Client: The target is a lytic transglycosylase from Tumebacillus. Its site combines a hydrophobic patch near the N-terminus with helices rich in charged side chains.

Target sequence: MVVGSDGFWRLLYPIHHAETIRQAAEKNNLDPLLIASIIRVESKFRAENVSKVGAVGLMQLMPETADWIAKESDIPYRGTVDLSDPETNIHMGSWYITSLIKQFKGNRAAAIAAYNAGPGRVSRWINEGVWDGTFETSEKIPVGETRHYIQRVFFSYEKYQQLYPNF

Starting minibinder, 77 residues: SIEADARRLDEVWREMLRSRAARRGSDDGDYADLTEEQYDAIWDSYILMRISLAQKTGDESMLRFALREFRAFRARQ

Computed backbone of the complex, before any changes:
Amino acid sequence: MVVGSDGFWRLLYPIHHAETIRQAAEKNNLDPLLIASIIRVESKFRAENVSKVGAVGLMQLMPETADWIAKESDIPYRGTVDLSDPETNIHMGSWYITSLIKQFKGNRAAAIAAYNAGPGRVSRWINEGVWDGTFETSEKIPVGETRHYIQRVFFSYEKYQQLYPNF
Amino acid sequence: SIEADARRLDEVWREMLRSRAARRGSDDGDYADLTEEQYDAIWDSYILMRISLAQKTGDESMLRFALREFRAFRARQ
């Protein structure tokens, strides 16, 4: 495999669960490659992934967040539904990022940061002038994990657009 | 811009190398509370960003360096 080739990059930036991603994107009026980018950063498409703090599945949802999504949306989620299930996880995570984009009035950079840090913290950073809410100033984000997260999602999104322009 | 991206990647790269070299970096700023898996995921992503930028700019020295780091990282996996 030639490093830097499309084959090299496609191996590292796969798209699995394509039909589910397209359906979730259509339902939420999202770019499906944004969903793929979040999945790539959160789990590298490993559906069984559970973090030390209990984030579950492809889009790394906390069970408490999933409960809230279920109350606020029409997505079925009960104690018997496995949150690691790709269809459930992708639809819930896609709904969640969509709700964050709406909460931040279309500001995708702030929404992506909030997906990682929670919307309360991101709102506070912006309101207090710590961060202006743009990707260009992402180095001002005070929590390193969140700062790196937004940079990784934006890079992945650019790569997915280059590799899958007709997705 | 490409120039802004290069400066950002250089800063992050240097910070991560310092953190790794310290080994006892209990106060490494961005990296102090990360699990090994979280650190490795961030490192992997920034290596790939450097490869991508080196390709865009034709910087063969940086490409060789980033590829060496990429291979070393993958050998530990």
């Amino acid at each position: 495999m030639v490093v830097g080739s499309d084959g090299f990059w496609r191996l590292l930036y796969p798209i699995h669960h394509a039909e589910t991603i397209r359906q979730a994107a259509e339902k939420n009026n999202l770019d499906p490659l944004l969903i793929a980018s979040i999945i790539r950063v959160e789990s590298k498409f490993r559906a069984e992934n559970v973090s030390k703090v209990g984030a579950v599945g492809l889009m790394q949802l906390m069970p408490e967040t999933a409960d809230w999504i279920a109350k606020e949306s029409d997505i079925p989620y009960r104690g018997t539904v496995d949150l690691s299930d790709p269809e459930t996880n992708i639809h819930m995570g896609s709904w969640y990022i969509t709700s964050l984009i709406k909460q931040f009035k279309g500001n995708r950079a702030a929404a992506i940061a909030a997906y990682n840090a929670g919307p309360g913290r991101v709102s506070r950073w912006i309101n207090e002038g710590v961060w202006d809410g743009t990707f260009e100033t992402s180095e001002k984000i005070p929590v390193g994990e969140t700062r790196h997260y937004i940079q990784r999602v934006f890079f992945s999104y650019e790569k997915y657009q280059q590799l899958y322009p007709n997705f | 811009s490409i120039e802004a991206d290069a400066r950002r990647l250089d800063e992050v790269w240097r910070e991560m190398l310092r953190s790794r070299a310290a080994r006892r970096g209990s106060d490494d700023g961005d990296y102090a509370d990360l699990t090994e898996e979280q650190y490795d995921a961030i490192w992997d992503s920034y290596i790939l960003m450097r490869i991508s930028l080196a390709q865009k700019t034709g910087d063969e020295s940086m490409l060789r360096f980033a590829l060496r780091e990429f291979r070393a990282f993958r050998a530990r996996q």

Consultant: The binder meets that site mainly through its second helix. All structures and outcomes here are computed, and none is measured.

Client: Is the Q38L, I42A variant going to bind the target worse?

Consultant: Yes, far worse, by prediction. On binder helix 2, Leu38 gains packing against target Glu145, but Ala42 gives up most of isoleucine's contact with target His148 and Arg152. The binder loop also loses polar bonds. Neither mutation is isolated, and the start remains the parent sequence.

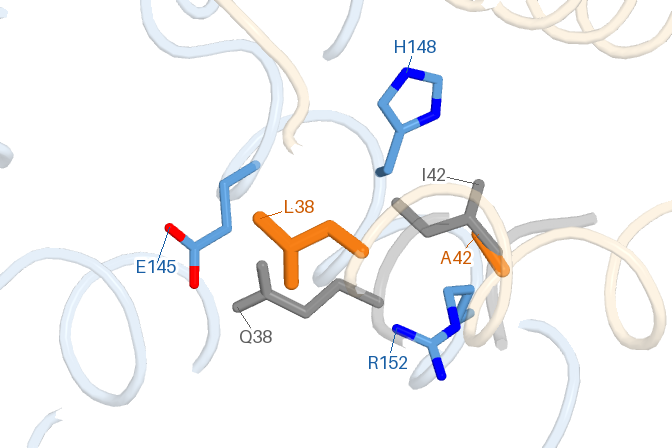
I42A and Q38L near target Glu145, His148 and Arg152, with old side chains gray, new ones orange and target residues blue. Throughout, dashed lines are the polar contacts of just the one model drawn; the description keeps to bonds found in a majority of the models.

Client: Would D44P with Y46L be a gain or a loss?

Consultant: A large predicted loss, with no reliable placement of the binder. Originally, binder Asp44 pairs with target Lys44, and binder Tyr46 hydrogen-bonds to target His148 and Gln151. Leucine cannot make those bonds, and proline may distort helix 2.

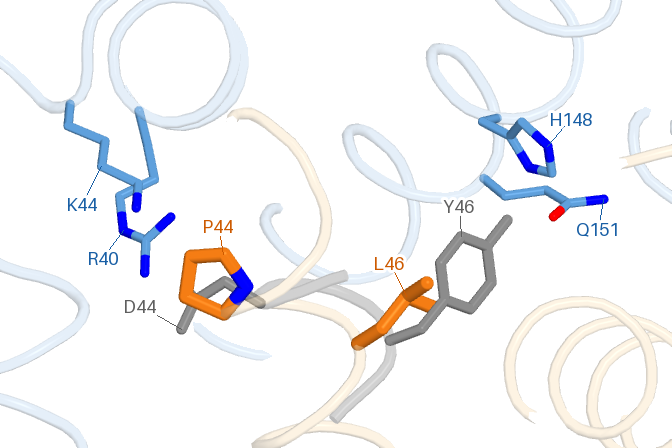
Y46L and D44P laid onto the earlier pose, near target Arg40, Lys44, His148 and Gln151.

Client: Is the binder worse after A41D and D44F?

Consultant: No, it is predicted to bind better. Binder position 41, which only grazed target Arg152, takes over the salt bridge to target Lys44, while the new Phe44 rests against target Leu12. This plausibly adds hydrophobic contact while preserving charge pairing. Both mutations enter the parent sequence.

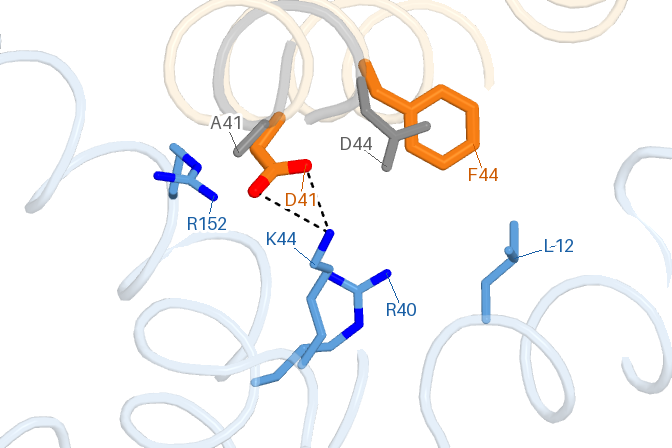
A41D and D44F near target Leu12, Arg40, Lys44 and Arg152.

Client: Would Y31Q, F44Y and Y46M make binding weaker or stronger?

Consultant: Weaker, the predictions suggest. The binder's Tyr31, in the loop, and Tyr46 both lie against target His148 and hydrogen-bond to it, whereas their replacements find no lasting contact. The more polar Tyr44 only brushes target Leu12.

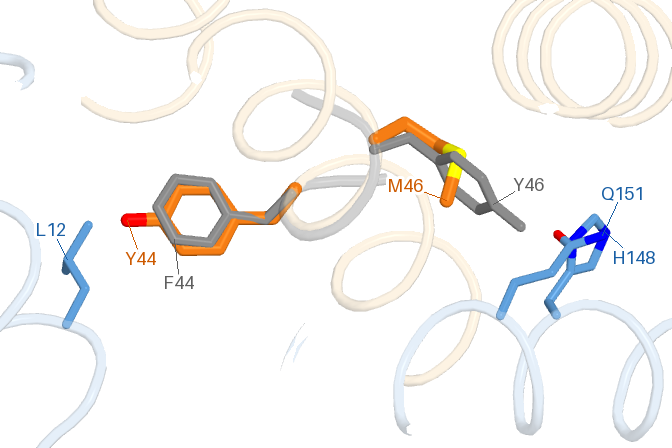
Y46M and F44Y near target Leu12, His148 and Gln151.

Client: Do E11A, W13H and R76S leave binding intact?

Consultant: Yes, and predicted binding improves. These positions in helices 1 and 3 have no persistent target contact before or after. Binder Val12 gains contact with target His148, but the contacts do not clearly explain the result. All three join the parent sequence.

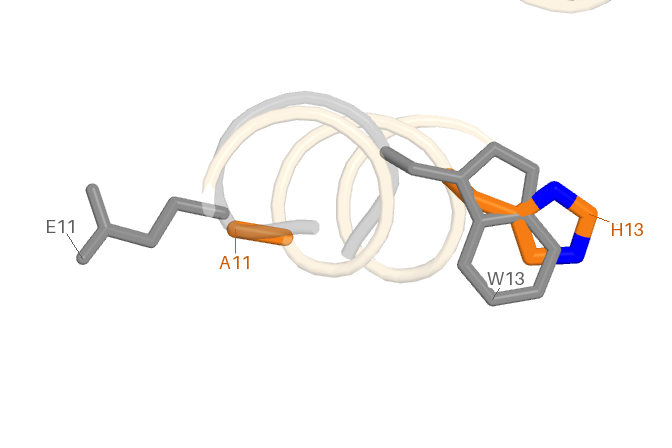
E11A and W13H, with no target residue close enough to draw.

Client: Is the W43E, S45D, R50M variant going to bind worse?

Consultant: No, better, as modelled. On helix 2, Ser45 hydrogen-bonds to target Arg152, whereas Asp45 forms salt bridges with both target Arg40 and Arg152. Binder positions 43 and 50 stay out of steady contact, while helix 1 gains bridges to target Glu139 and Glu158. Matching the arginines' charge is a plausible reason, though not isolated. All three mutations carry forward.

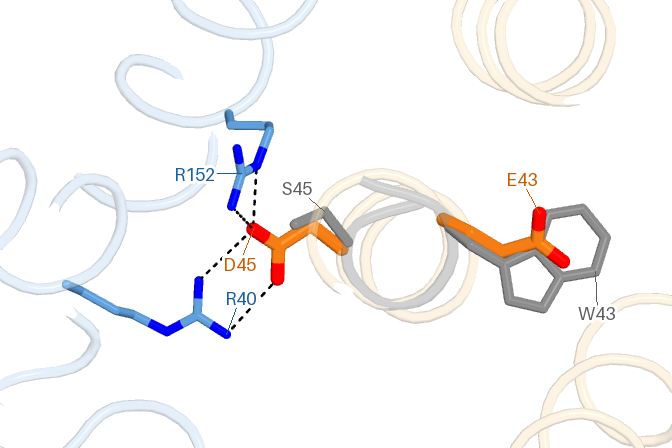
S45D and W43E near target Arg40 and Arg152.

Client: Would E15D, R18S and A72N be a gain or a loss?

Consultant: A large computed loss. On helix 1, the shorter Asp15 keeps the bridge to target Arg147 but loses glutamate's packing against it and target His148. Binder Ser18 removes a positive charge near that arginine, and position 72 stays clear. The bridges to target Glu139 and Glu158 disappear, perhaps outweighing any relief of repulsion.

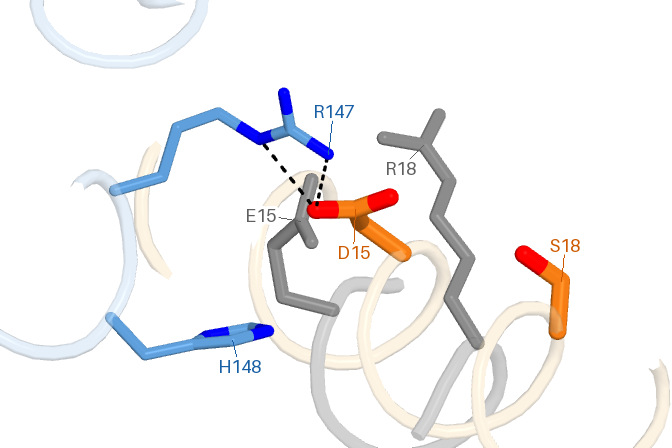
E15D and R18S near target Arg147 and His148, with the old binder laid onto the new pose.

Client: Would the E3A, R18S, Q55L variant bind worse than the parent sequence?

Consultant: Yes, it is expected to bind worse. Binder position 3 remains out of contact, and Ser18 again removes the like charge beside target Arg147. Binder Gln55 grazes target Val3, Gly4 and Trp9, but leucine grazes only Gly4. Lost packing elsewhere, on target Val3 and Phe8, may contribute.

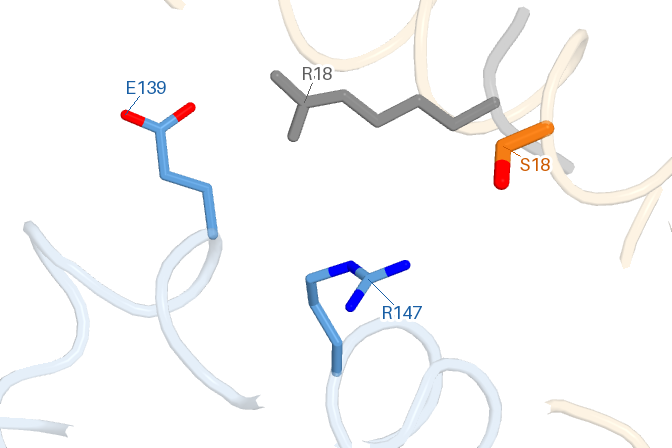
R18S near target Glu139 and Arg147.

Client: Would R14Y, S19H and D30W bind weaker or stronger?

Consultant: Much weaker, by prediction. Binder Tyr14 loses arginine's bridge to target Glu139, and position 19 moves from target His148 to Glu139. In the binder loop, Trp30 trades contacts with target Val143 and Gly144 for Arg147 and His148. The whole pose shifts, so the cause is hard to assign.

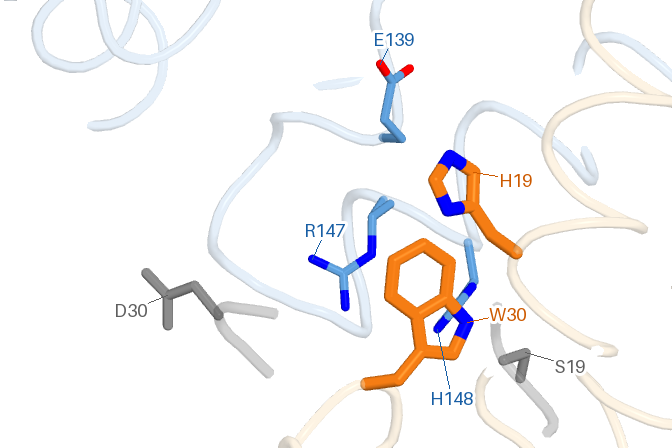
D30W and S19H near target Glu139, Arg147 and His148, with the old binder laid onto the new pose.

Client: Do D33A, D41K and Y46I leave binding intact?

Consultant: No, they severely impair predicted binding, and no dependable pose emerges. Binder Asp33 has no steady contact to lose. However, Lys41 would face target Lys44 with a like charge, and isoleucine cannot reproduce binder Tyr46's hydrogen bond to target His148.

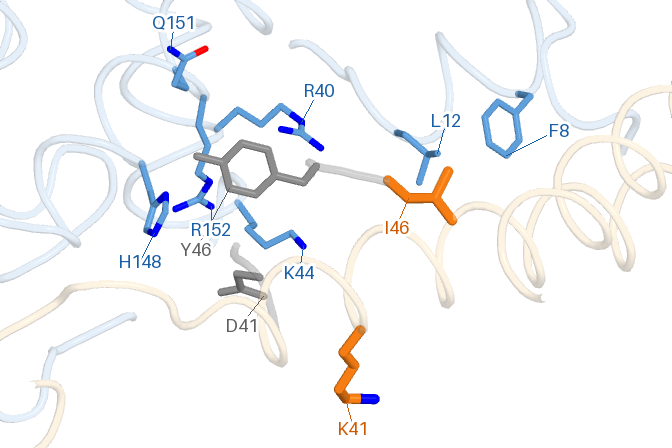
Y46I and D41K laid onto the earlier pose, with target residues including Arg40, Lys44, His148 and Gln151.

Client: Is the Y31D, L48F, M62I variant going to bind worse?

Consultant: Yes, far worse, as computed. Binder Asp31 loses tyrosine's hold on target Gly144, Arg147 and His148. On helix 2, Phe48 retains target Phe8, Trp9 and Leu12 but loses Tyr13, while binder position 62 stays clear. Removing the loop tyrosine may matter, as the earlier Y31Q trial also suggests.

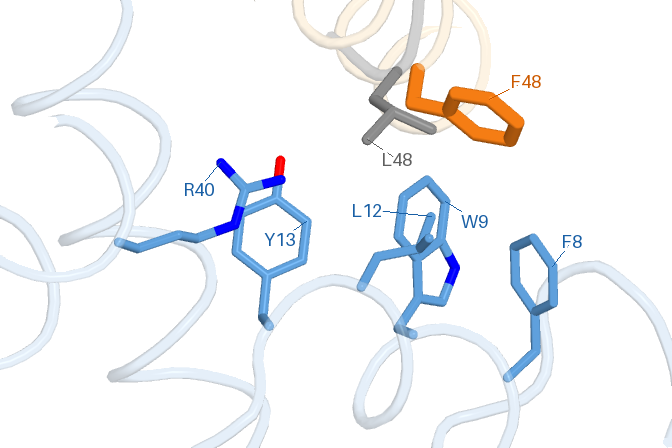
L48F near target Phe8, Trp9, Leu12, Tyr13 and Arg40.

Client: Would E15D, I42R and S52Y be a gain or a loss?

Consultant: A predicted loss. Binder Asp15 still bridges to target Arg147. Binder Arg42 keeps isoleucine's partners but puts positive charge beside target Arg152, which may be unfavorable. On helix 2, Tyr52 stays against target Trp9 and Phe155, though its hydrogen bond moves from target Lys159 to Gln162.

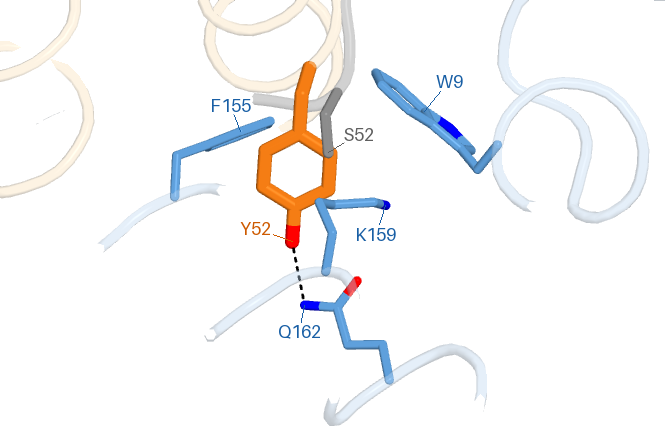
S52Y near target Trp9, Phe155, Lys159 and Gln162.

Client: Is the binder worse after I42S, L48I and L67V?

Consultant: No, its modelled binding is about the same. Binder Ser42 loses target Arg152 but adds a hydrogen bond to His148, possibly compensating. Binder Ile48 keeps the hydrophobic patch except target Phe8, and Val67 on helix 3 loosens contact with target Val3. The parent sequence stays unchanged.

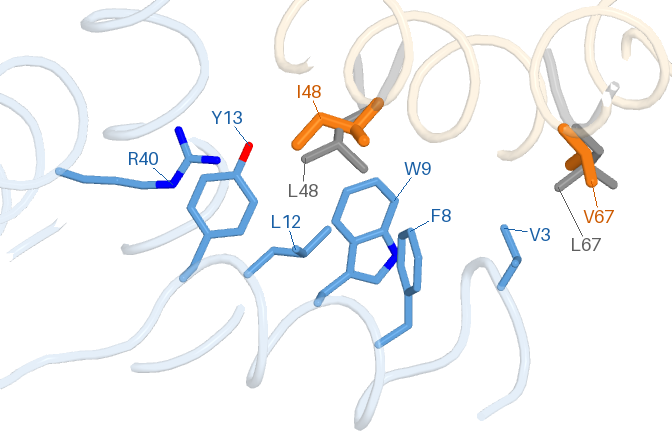
L48I and L67V near target Val3, Phe8, Trp9, Leu12 and Tyr13.

Client: Would D41A with D45S bind weaker or stronger?

Consultant: Much weaker, the predictions say. Restoring these starting residues removes the aspartates' salt bridges to target Lys44, Arg40 and Arg152, although binder Ser45 still hydrogen-bonds to the last. With no other mutation present, this trial supports the acidic pair without separating its members.

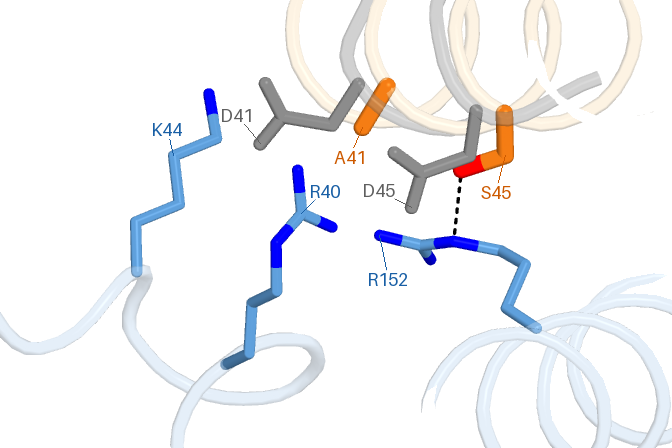
D45S and D41A near target Arg40, Lys44 and Arg152.

Client: Do S19Y, D30T and Q55L leave binding intact?

Consultant: No, they impair expected binding. Binder Tyr19 touches target His148 as serine does, and Leu55 only skims target Gly4. Binder Thr30 loses aspartate's packing on target Val143 and the backbone hydrogen bond to Gly144, so the loop may sit less well.

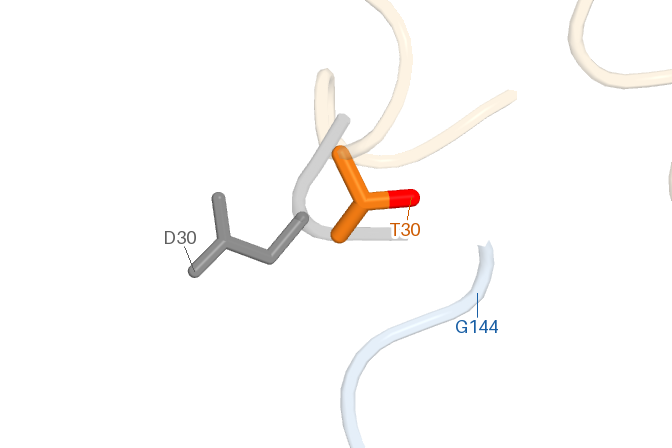
D30T near target Gly144, with the old binder laid onto the new pose.

Client: Which design is best overall?

Consultant: The one carrying E11A, W13H, A41D, W43E, D44F, S45D, R50M and R76S. It is predicted to bind far better than the start, with a confidently modelled interface.

Final sequence: SIEADARRLDAVHREMLRSRAARRGSDDGDYADLTEEQYDDIEFDYILMMISLAQKTGDESMLRFALREFRAFRASQ

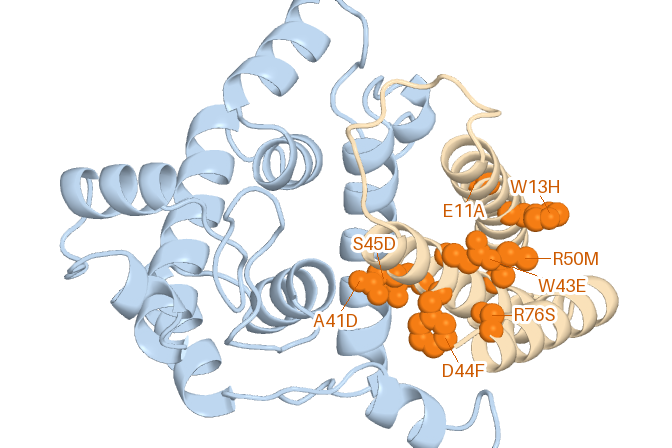
The final complex, with the target pale blue, the binder pale orange and side chains that differ from the start as orange spheres.

Client: What does this target want from a binder?

Consultant: The predictions favor aspartates at binder positions 41 and 45, facing target Lys44, Arg40 and Arg152. They also favor hydrophobic side chains over the target's N-terminal patch: binder Phe44, Leu48, Ile51, Leu67 and Phe70. Nearby, binder Met49 and the small Ser52 cover target Phe155.

Around target Arg147 and His148, they favor binder Tyr31 and Tyr46, which offer both rings and hydrogen bonds, supported by Glu15 and the loop's Asp30. Binder Arg8 and Arg14 complement target Glu158 and Glu139. Binder Ser42, Ile48 and Val67 are tolerated together.

The predictions argue against replacing either tyrosine, removing the acidic pair, facing the target's basic residues with positive charge, or placing proline in helix 2. Because the mutations come in groups, each preference at a single position remains an inference.